A binder at this site on an EPS-associated, MarR-family transcriptional regulator from Litoreibacter albidus faces a mixed chemical problem. It must cover hydrophobic side chains on helices and strands while also satisfying the charged groups and exposed backbone around them. Every structure and binding effect described here comes from computation, with nothing measured.

Target: MTRSQIHEDMHFRILRLLQENPEMSQRDLAKAVGVSVGRMNYVLGALVDKGLVKLGNFTAAKDKRRYAYVLTPQGIAKRAALTRSFLARKMAEYEALREEIEAIKRDNERHDQQASRSIQKEI

Starting antibody Fv, numbered sequentially along each chain: VH: QVQLVQSGAEVQKPGASVKVSCKASGYTFTDYYMNWVRQATGQGLEWMGWMDPEDGETGYAQKFQGRVTLTRNTSISTAYMELTSLRSEDTAVYYCATDPIGNGNFIFAGAYWGQGTLVTVSS VL: DIQLTQSPSSLSASVGDSVTITCRASQGINNNLAWYQQRPGKVPEVLIYAADILQSGVPSRFSGSGSGTDFTLTISSLQPEDVATYYCQKFMGPPVTFGQGTRLEIK

This is the structural model for those sequences.
């Protein structure tokens, strides 16, 4: 995958996670996406600056405040626009992995058959 | 109650280094970023960098890259800022600051500030 | 990097006045903006975050507005305790950036 495709897939995952779970922390998002918290903060900041995500109002209790990461209409549209390409890339990865696993299984079966035949010839 | 207590005032010569400590209490120290900000007398606020106490990850303002090091000791809930190759322009009050909010541990809205540490650099 | 420019640099007003401080970002930052008050001899305190959300405990005479590049802090019915320097801040996503500050005095 190109560097641009990696960034697009990460943006899609973040937008999807936030659309489903707007109260996720940056730390939880980073864990779910597989990046450092610092990198997640850079990406979330960029998504906010681009107008795809905004910081939403939520209950501030005493000494503690909560922010919600709310998708804007542009963010919802961006997530939807990325869906087709994300799915296409993931389907291609799935099929490539499936083919590799099946090839390894066939190789393993041939080795087992060759080993069994060698044992039978000795008998 | 959230509290950030900084080490006392420092006087240093040009070319020396300084290390300011910031002891945190009243919240889970490792869950939230610590930021460092400085303010020269009669001047504005200048962000220096952030540090994630969980794993020690840092990010520095470009102006301070190579001269500032942010660290922590999680066993005593203490953050540190070290600034090297000091110049007279580094004379300022240095602050640690954090915002211990559950879903946005990296949003620096500066809810809690240390009392400040005056660092004077004079020949 | 994104720069924040405040206007005016200083102002003087009377108790009861309505005052407006502006902050302009060099590029769009949506609602990624906070406002701070620093009273003389005190540490900075957040007033408003996400452009228009008032911090708990902050008097309702303070309000924020704006999105994208142009933001305002409004103090309706100025009080003597509002003497301070006010800063805007881009607060999410490094680098964190402060405006240069606006000094408010009472006549």
């Amino acid at each position: 995958m190109t560097r641009s495709q990696i960034h697009e897939d990460m943006h899609f995952r973040i937008l999807r996670l936030l659309q489903e779970n707007p109260e996720m922390s940056q730390r939880d998002l980073a864990k779910a996406v597989g990046v450092s918290v610092g990198r997640m903060n850079y990406v979330l900041g960029a998504l906010v600056d681009k107008g795809l995500v905004k910081l939403g109002n939520f209950t501030a209790a005493k000494d503690k405040r909560r922010y919600a990461y709310v998708l804007t209409p542009q963010g919802i549209a961006k997530r939807a626009a990325l869906t087709r390409s994300f799915l296409a890339r993931k389907m291609a990865e799935y099929e490539a992995l499936r083919e590799e696993i099946e090839a390894i299984k066939r190789d393993n079966e041939r080795h087992d058959q060759q080993a069994s035949r060698s044992i039978q010839k000795e008998i | 109650q959230v509290q950030l207590v900084q080490s006392g005032a420092e006087v240093q010569k040009p070319g020396a280094s300084v290390k300011v400590s910031c002891k945190a209490s009243g919240y889970t120290f490792t869950d939230y970023y610590m930021n460092w900000v400085r303010q020269a007398t009669g001047q504005g606020l200048e962000w220096m960098g952030w540090m994630d106490p969980e794993d020690g990850e840092t990010g520095y303002a470009q102006k301070f890259q190579g001269r500032v090091t942010l660290t922590r000791n999680t066993s005593i809930s203490t953050a540190y800022m070290e600034l090297t190759s000091l110049r007279s322009e580094d004379t300022a009050v240095y602050y640690c600051a954090t915002d211990p909010i559950g879903n946005g541990n990296f949003i620096f809205a500066g809810a809690y500030w240390g009392q400040g540490t005056l660092v004077t650099v004079s020949s | 990097d994104i720069q924040l420019t405040q206007s005016p640099s200083s102002l003087s007003a009377s108790v009861g006045d309505s005052v407006t401080i502006t902050c302009r970002a060099s590029q769009g930052i949506n609602n990624n903006l906070a406002w701070y008050q620093q009273r003389p001899g005190k540490v900075p305190e957040v007033l408003i975050y996400a452009a228009d959300i008032l911090q708990s405990g902050v008097p309702s005479r303070f309000s924020g507005s704006g999105s994208g590049t142009d933001f305002t802090l409004t103090i309706s019915s100025l009080q003597p305790e509002d003497v301070a320097t006010y800063y805007c801040q881009k607060f999410m996503g490094p680098p964190v950036t402060f405006g240069q500050g606006t000094r408010l005095e009472i006549k």

## Candidate 1

With heavy-chain D99N + light-chain F91K, predicted affinity decreases. In CDR-H3, D99 hydrogen-bonds to target Y67, which the neutral amide only brushes. In CDR-L3, lysine gives up the ring's packing on target L55, a poor match of charge to hydrocarbon. Either loss could matter.

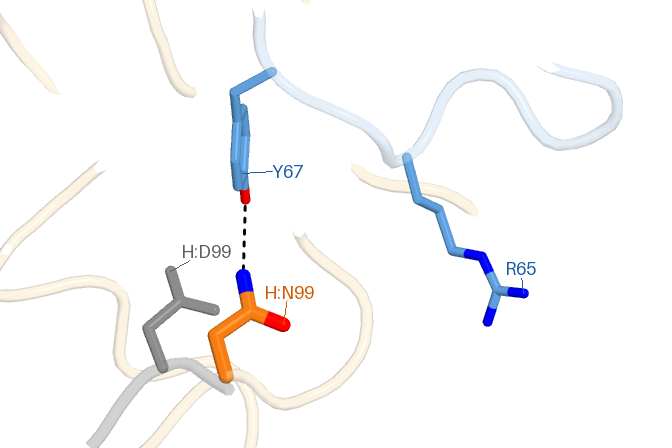
Heavy-chain D99N near target R65 and Y67, with the old side chain gray, the new one orange and target residues blue. Throughout, dashed lines are the polar contacts of just the one model drawn; a bond that most other predictions lack is treated as absent in the text.

## Candidate 2

Heavy-chain N105Q + F106T leaves the modelled interaction about as strong as before. In CDR-H3, the longer glutamine reaches the backbone of target E23 and gains bonds to Q26 and Y69, while threonine packs on Y67 instead of Q26. Gains and losses may cancel, and the starting design remains the working design.

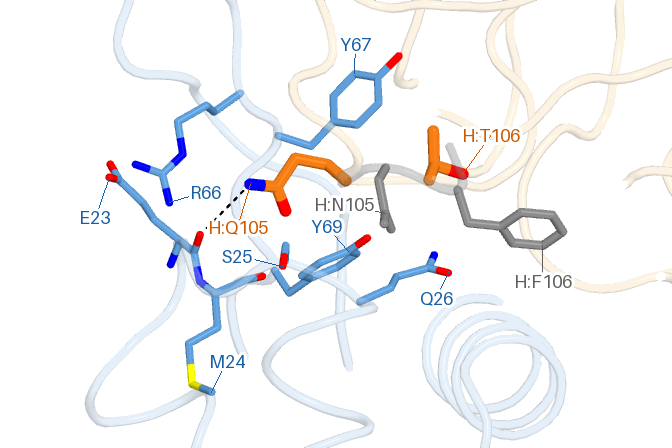
Heavy-chain N105Q + F106T among target E23, Q26, Y67 and Y69.

## Candidate 3

Heavy-chain D99A + I107R, both in CDR-H3, is expected to be a weaker binder. Alanine cannot keep the hydrogen bond to target Y67. Arginine, replacing a residue with no stable contact, bonds to target Q26 and packs on V37, but brings positive charge close to R27, where repulsion may offset those gains.

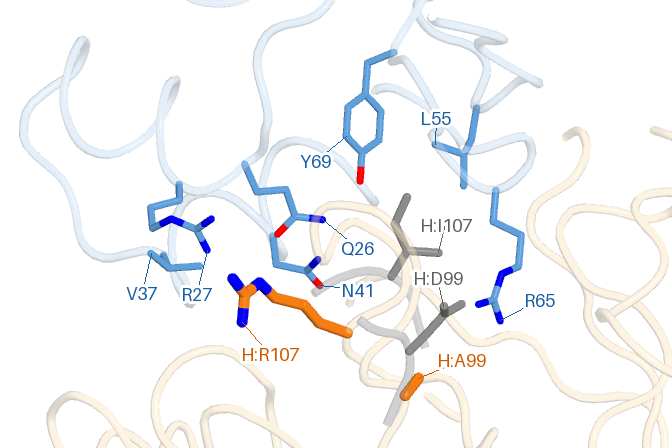
Heavy-chain D99A + I107R with target Q26, R27, V37 and R65.

## Candidate 4

Predicted affinity decreases sharply with heavy-chain Y32L + light-chain N31L, and no reliable binding arrangement emerges. Y32, in CDR-H1, only grazed target R27. N31, in CDR-L1, packed on target K54 and hydrogen-bonded to the L55 backbone. Leucine's side chain cannot make that bond, a plausible but unconfirmed cause.

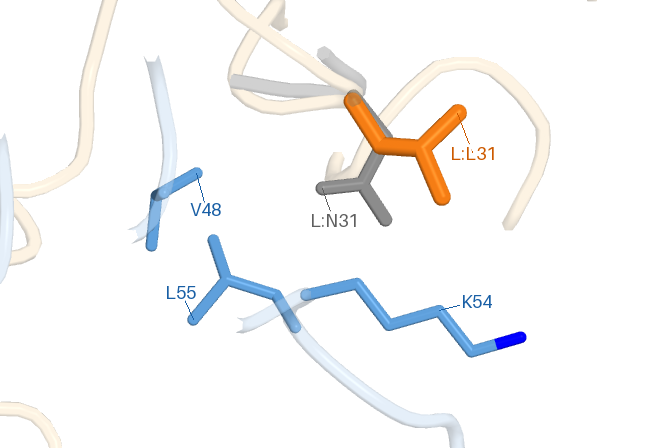
Light-chain N31L, laid onto the earlier design's pose, beside target V48, K54 and L55.

## Candidate 5

Light-chain K90T + F91I, in CDR-L3, makes the modelled interaction weaker. Isoleucine still packs on target L55, but the short, neutral threonine loses the salt bridge to D49, making that charge pair the likelier cost.

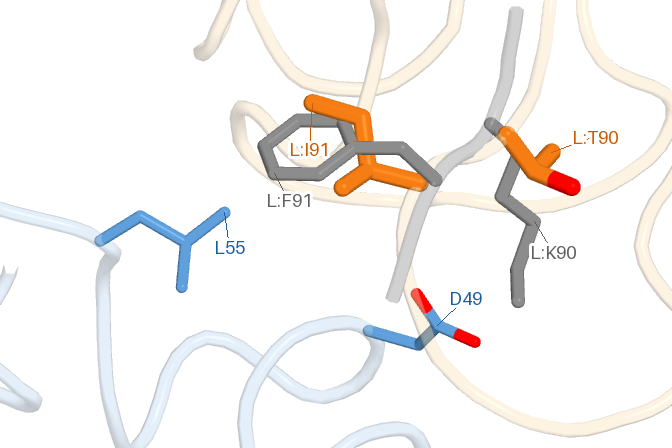
Light-chain K90T + F91I opposite target D49 and L55.

## Candidate 6

For heavy-chain D52E + N103E, predicted affinity is essentially unchanged. The longer acid in CDR-H2 keeps its salt bridge to target R27. In CDR-H3, E103 exchanges contacts with target S25 and the Y67 backbone for a salt bridge to R66, while CDR-H1 loses hydrogen bonds. The pair is not kept.

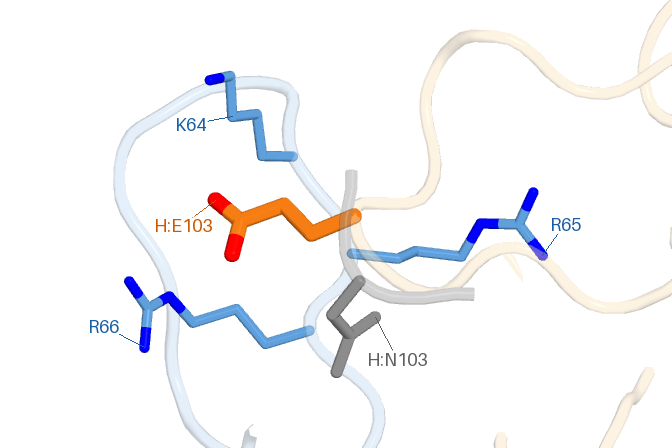
Heavy-chain N103E near target K64, R65 and R66, with the old binder laid onto the new pose.

## Candidate 7

Heavy-chain Y112W + light-chain Y49N is expected to be a much weaker binder, and its placement is uncertain. Y112, in CDR-H3, had no lasting target contact. Framework residue Y49 lay against target R65 and Y67, and a small amide probably cannot replace that broad aromatic face.

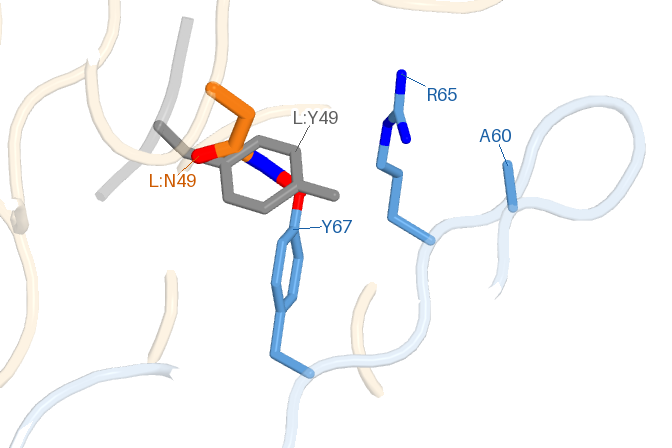
Light-chain Y49N near target A60, R65 and Y67.

## Candidate 8

With heavy-chain F106L + A109L, predicted affinity increases. In CDR-H3, L106 only skims target Q26, where phenylalanine packed, and L109 lightly touches R65 as well as the Y67 that alanine grazed. These contacts do not explain the gain, though the loop may settle better. This becomes the working design.

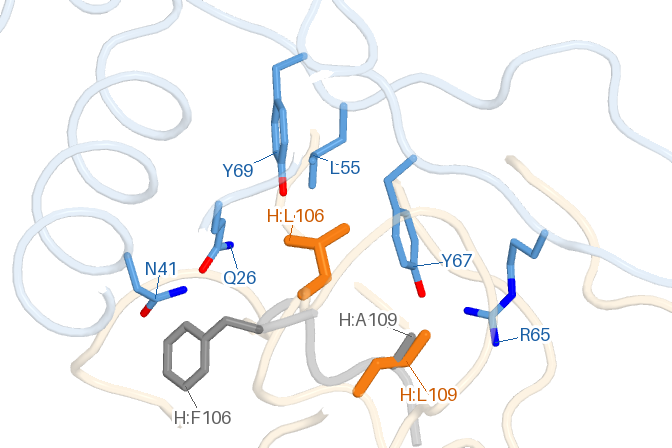
Heavy-chain F106L + A109L with target Q26, R65 and Y67.

## Candidate 9

The modelled interaction gets far weaker with light-chain N30H + G93A. In CDR-L1, N30 hydrogen-bonded to the backbone of target V48 and V53, whereas histidine merely packs on K54. Neighboring I29 and N32 lose their hold on target D49, suggesting that the bulkier ring displaces the loop. In CDR-L3, alanine grazes target N41 and G45 as glycine did.

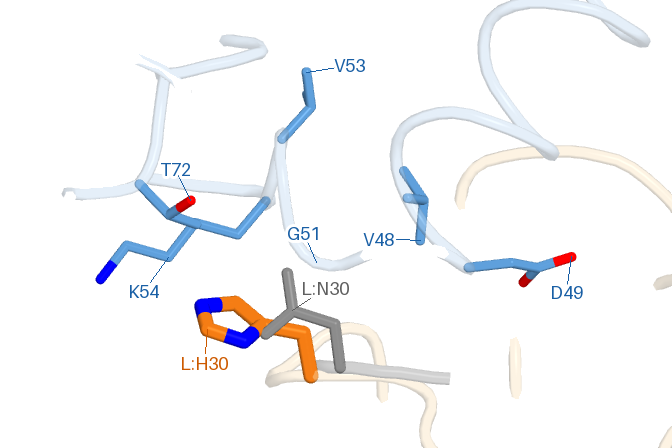
Light-chain N30H among target V48, D49, V53 and K54.

## Candidate 10

Heavy-chain D99E + light-chain N32Y brings a steep decrease in predicted affinity, with no dependable pose. In the working design, D99 pairs with target R65 and bonds to Y67, while N32, in CDR-L1, packs on V48 and bonds to D49. Both replacements are longer and may overshoot these partners.

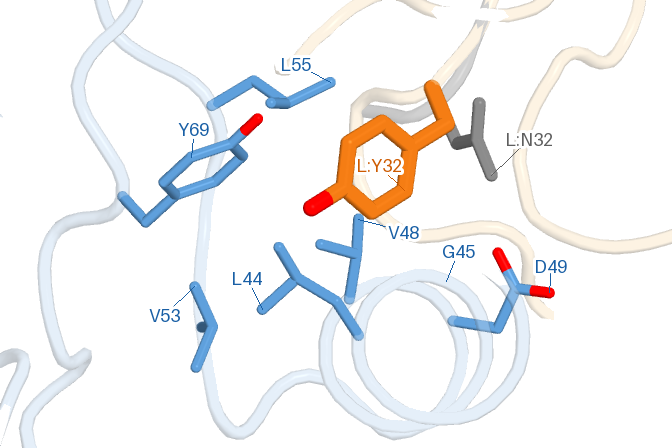
Light-chain N32Y, laid onto the earlier design's pose, near target G45, V48 and D49.

## Candidate 11

Light-chain Y49Q + G93F is expected to be a far weaker binder, and cannot be placed with confidence. Glutamine removes the framework tyrosine, which here bonds to target N57 and rests on R65 and Y67. Phenylalanine may also crowd the target helix at N41 and G45, which glycine just touched.

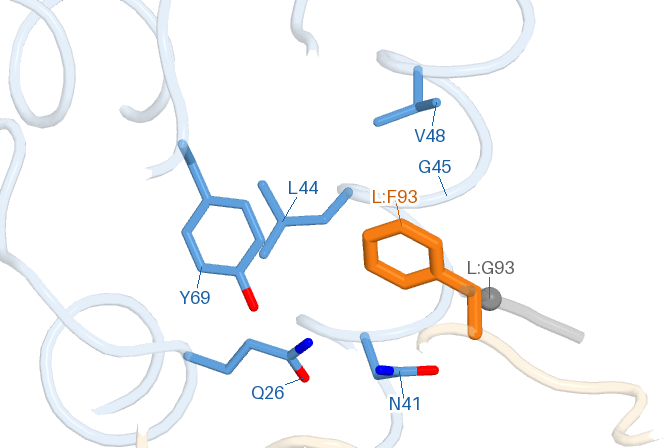
Light-chain G93F beside target N41, L44 and G45.

## Candidate 12

With heavy-chain I101D + light-chain M92F, the modelled interaction gets stronger. In CDR-L3, phenylalanine keeps methionine's contacts with target L44, V48, L55 and Y69 and adds Q26 and G45, apparently filling this hydrophobic patch more fully. In CDR-H3, D101 packs on target R65 as isoleucine did, with a complementary charge but no salt bridge.

Heavy-chain G104 and L106 gain backbone hydrogen bonds to target R27 and N41 respectively, while CDR-H1 loses its bonds to R27. The mutations cannot be credited separately, and both enter the working design.

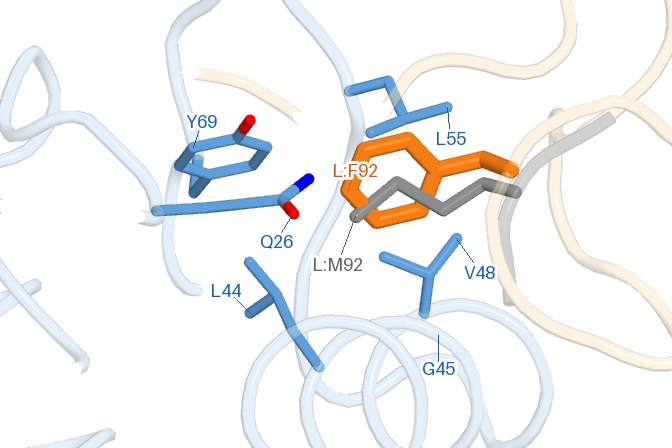
Light-chain M92F among target Q26, L44, G45, V48, L55 and Y69.

## Candidate 13

Predicted affinity decreases greatly with heavy-chain D101Y + L106F. Tyrosine still packs on target R65 but lacks the negative charge. F106 keeps contact with target N41 yet loses the backbone bond to Q26, and the bond from heavy-chain G104 to target R27 disappears. The added bulk may distort CDR-H3.

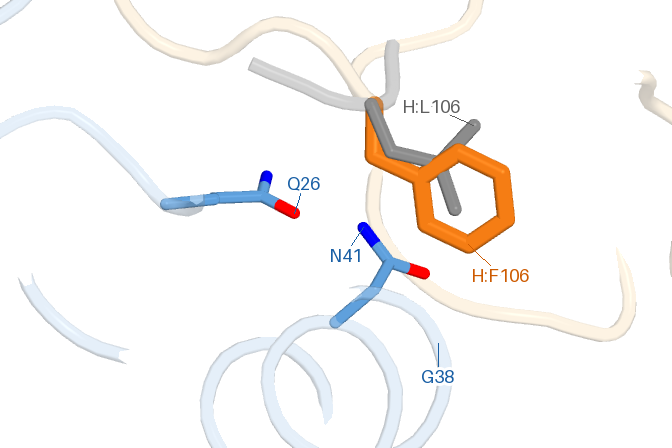
Heavy-chain L106F near target Q26, G38 and N41.

## Candidate 14

Heavy-chain N103D + light-chain I53N is expected to be a weaker binder. N103 scarcely met target S25, whereas aspartate packs on Y67 and bonds to Y69. In CDR-L2, the previously idle position 53 now bonds to target N57. However, heavy-chain D99 and G104 lose their bonds to target Y67 and R27, which may outweigh the additions.

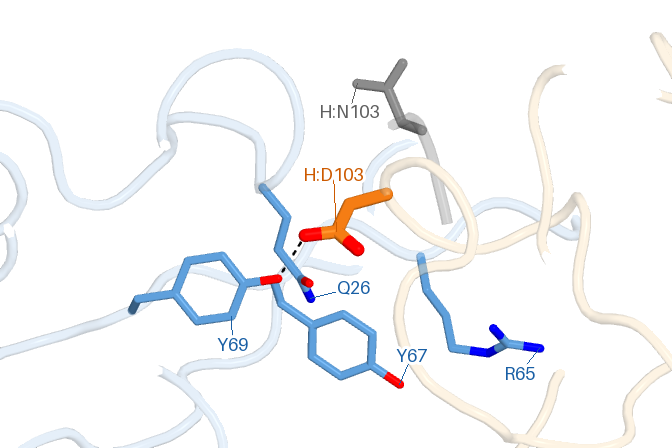
Heavy-chain N103D with target Q26, R65, Y67 and Y69.

## Candidate 15

Heavy-chain N103D + light-chain D52S makes the modelled interaction much weaker. This time D103 forms a salt bridge with target R66, while position 52 in CDR-L2 stays out of contact. The same heavy-chain D99 and G104 bonds vanish, hinting that this aspartate pulls CDR-H3 out of place, though it is never tried alone.

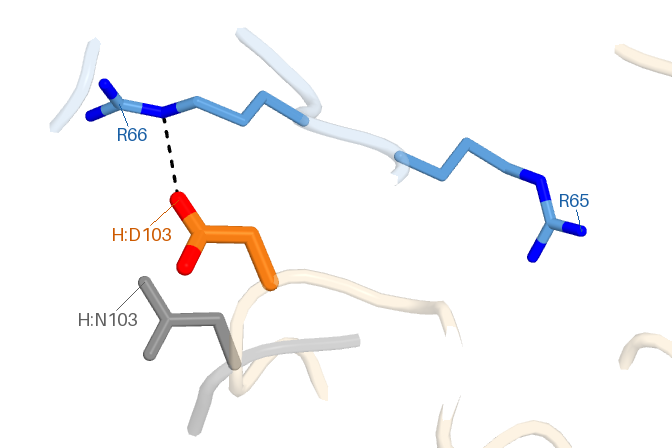
Heavy-chain N103D beside target R65 and R66.

## Candidate 16

With heavy-chain I107L + light-chain K90W, predicted affinity decreases substantially. Leucine packs on target N41 where isoleucine met Y67, and CDR-H3 loses bonds to R27, Y67 and Y69 despite forming others. Tryptophan abandons the salt bridge to target D49 and finds no substitute, again suggesting that lysine's charge matters.

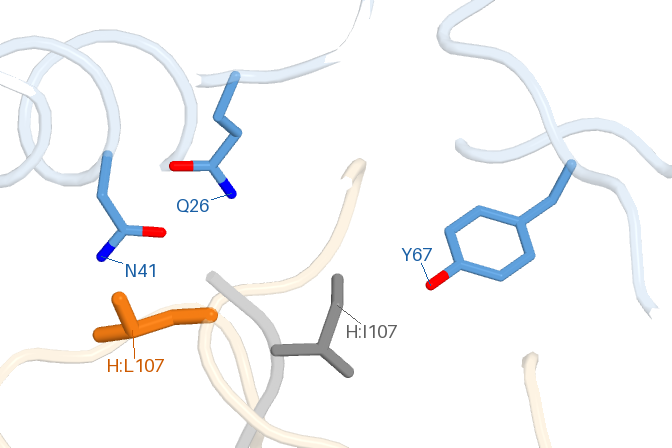
Heavy-chain I107L with target Q26, N41 and Y67.

## Candidate 17

Heavy-chain G104A + light-chain F92W is expected to be a much weaker binder. Alanine packs on target Y67 but loses the backbone bond to R27, perhaps because that CDR-H3 shape needs glycine's flexibility. Tryptophan covers the same hydrophobic patch as phenylalanine but misses target Q26, so its extra size adds no partner.

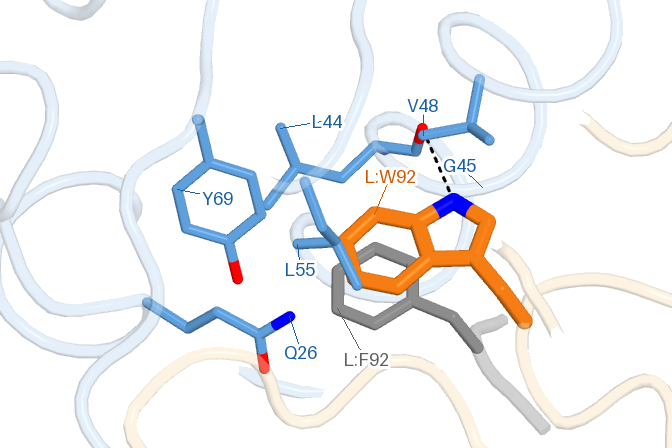
Light-chain F92W among target Q26, L44, V48, L55 and Y69.

## What the site asks of a binder

The best design is candidate 12, carrying heavy-chain I101D + F106L + A109L and light-chain M92F. It is expected to be a much stronger binder than the starting design, although confidence in its modelled interface is only moderate.

Final design: VH: QVQLVQSGAEVQKPGASVKVSCKASGYTFTDYYMNWVRQATGQGLEWMGWMDPEDGETGYAQKFQGRVTLTRNTSISTAYMELTSLRSEDTAVYYCATDPDGNGNLIFLGAYWGQGTLVTVSS VL: DIQLTQSPSSLSASVGDSVTITCRASQGINNNLAWYQQRPGKVPEVLIYAADILQSGVPSRFSGSGSGTDFTLTISSLQPEDVATYYCQKFFGPPVTFGQGTRLEIK

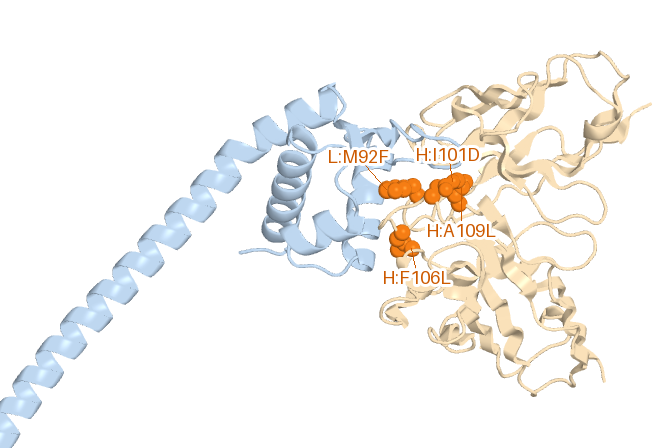
The final complex, with the target pale blue, the binder pale orange and the side chains that differ from the start as orange spheres.

Because mutations came in pairs, preferences at single positions are inferences. On the light chain, the predictions favor phenylalanine at 92 against target L44, V48, L55 and Y69, with hydrophobic F91 alongside. They also favor compact asparagines at 30 to 32 for the target backbone and D49, lysine at 90 opposite D49, and aromatic Y49 against target R65.

On the heavy chain, they favor an acid at 52 facing target R27, aspartates at 99 and 101 near R65, glycine at 104 and leucines at 106 and 109, with the CDR-H3 backbone bonded to target Q26, R27 and N41.

They disfavor enlarging light-chain N30, N32 or G93, placing positive charge beside target R27, and adding contacts at the expense of established hydrogen bonds and salt bridges.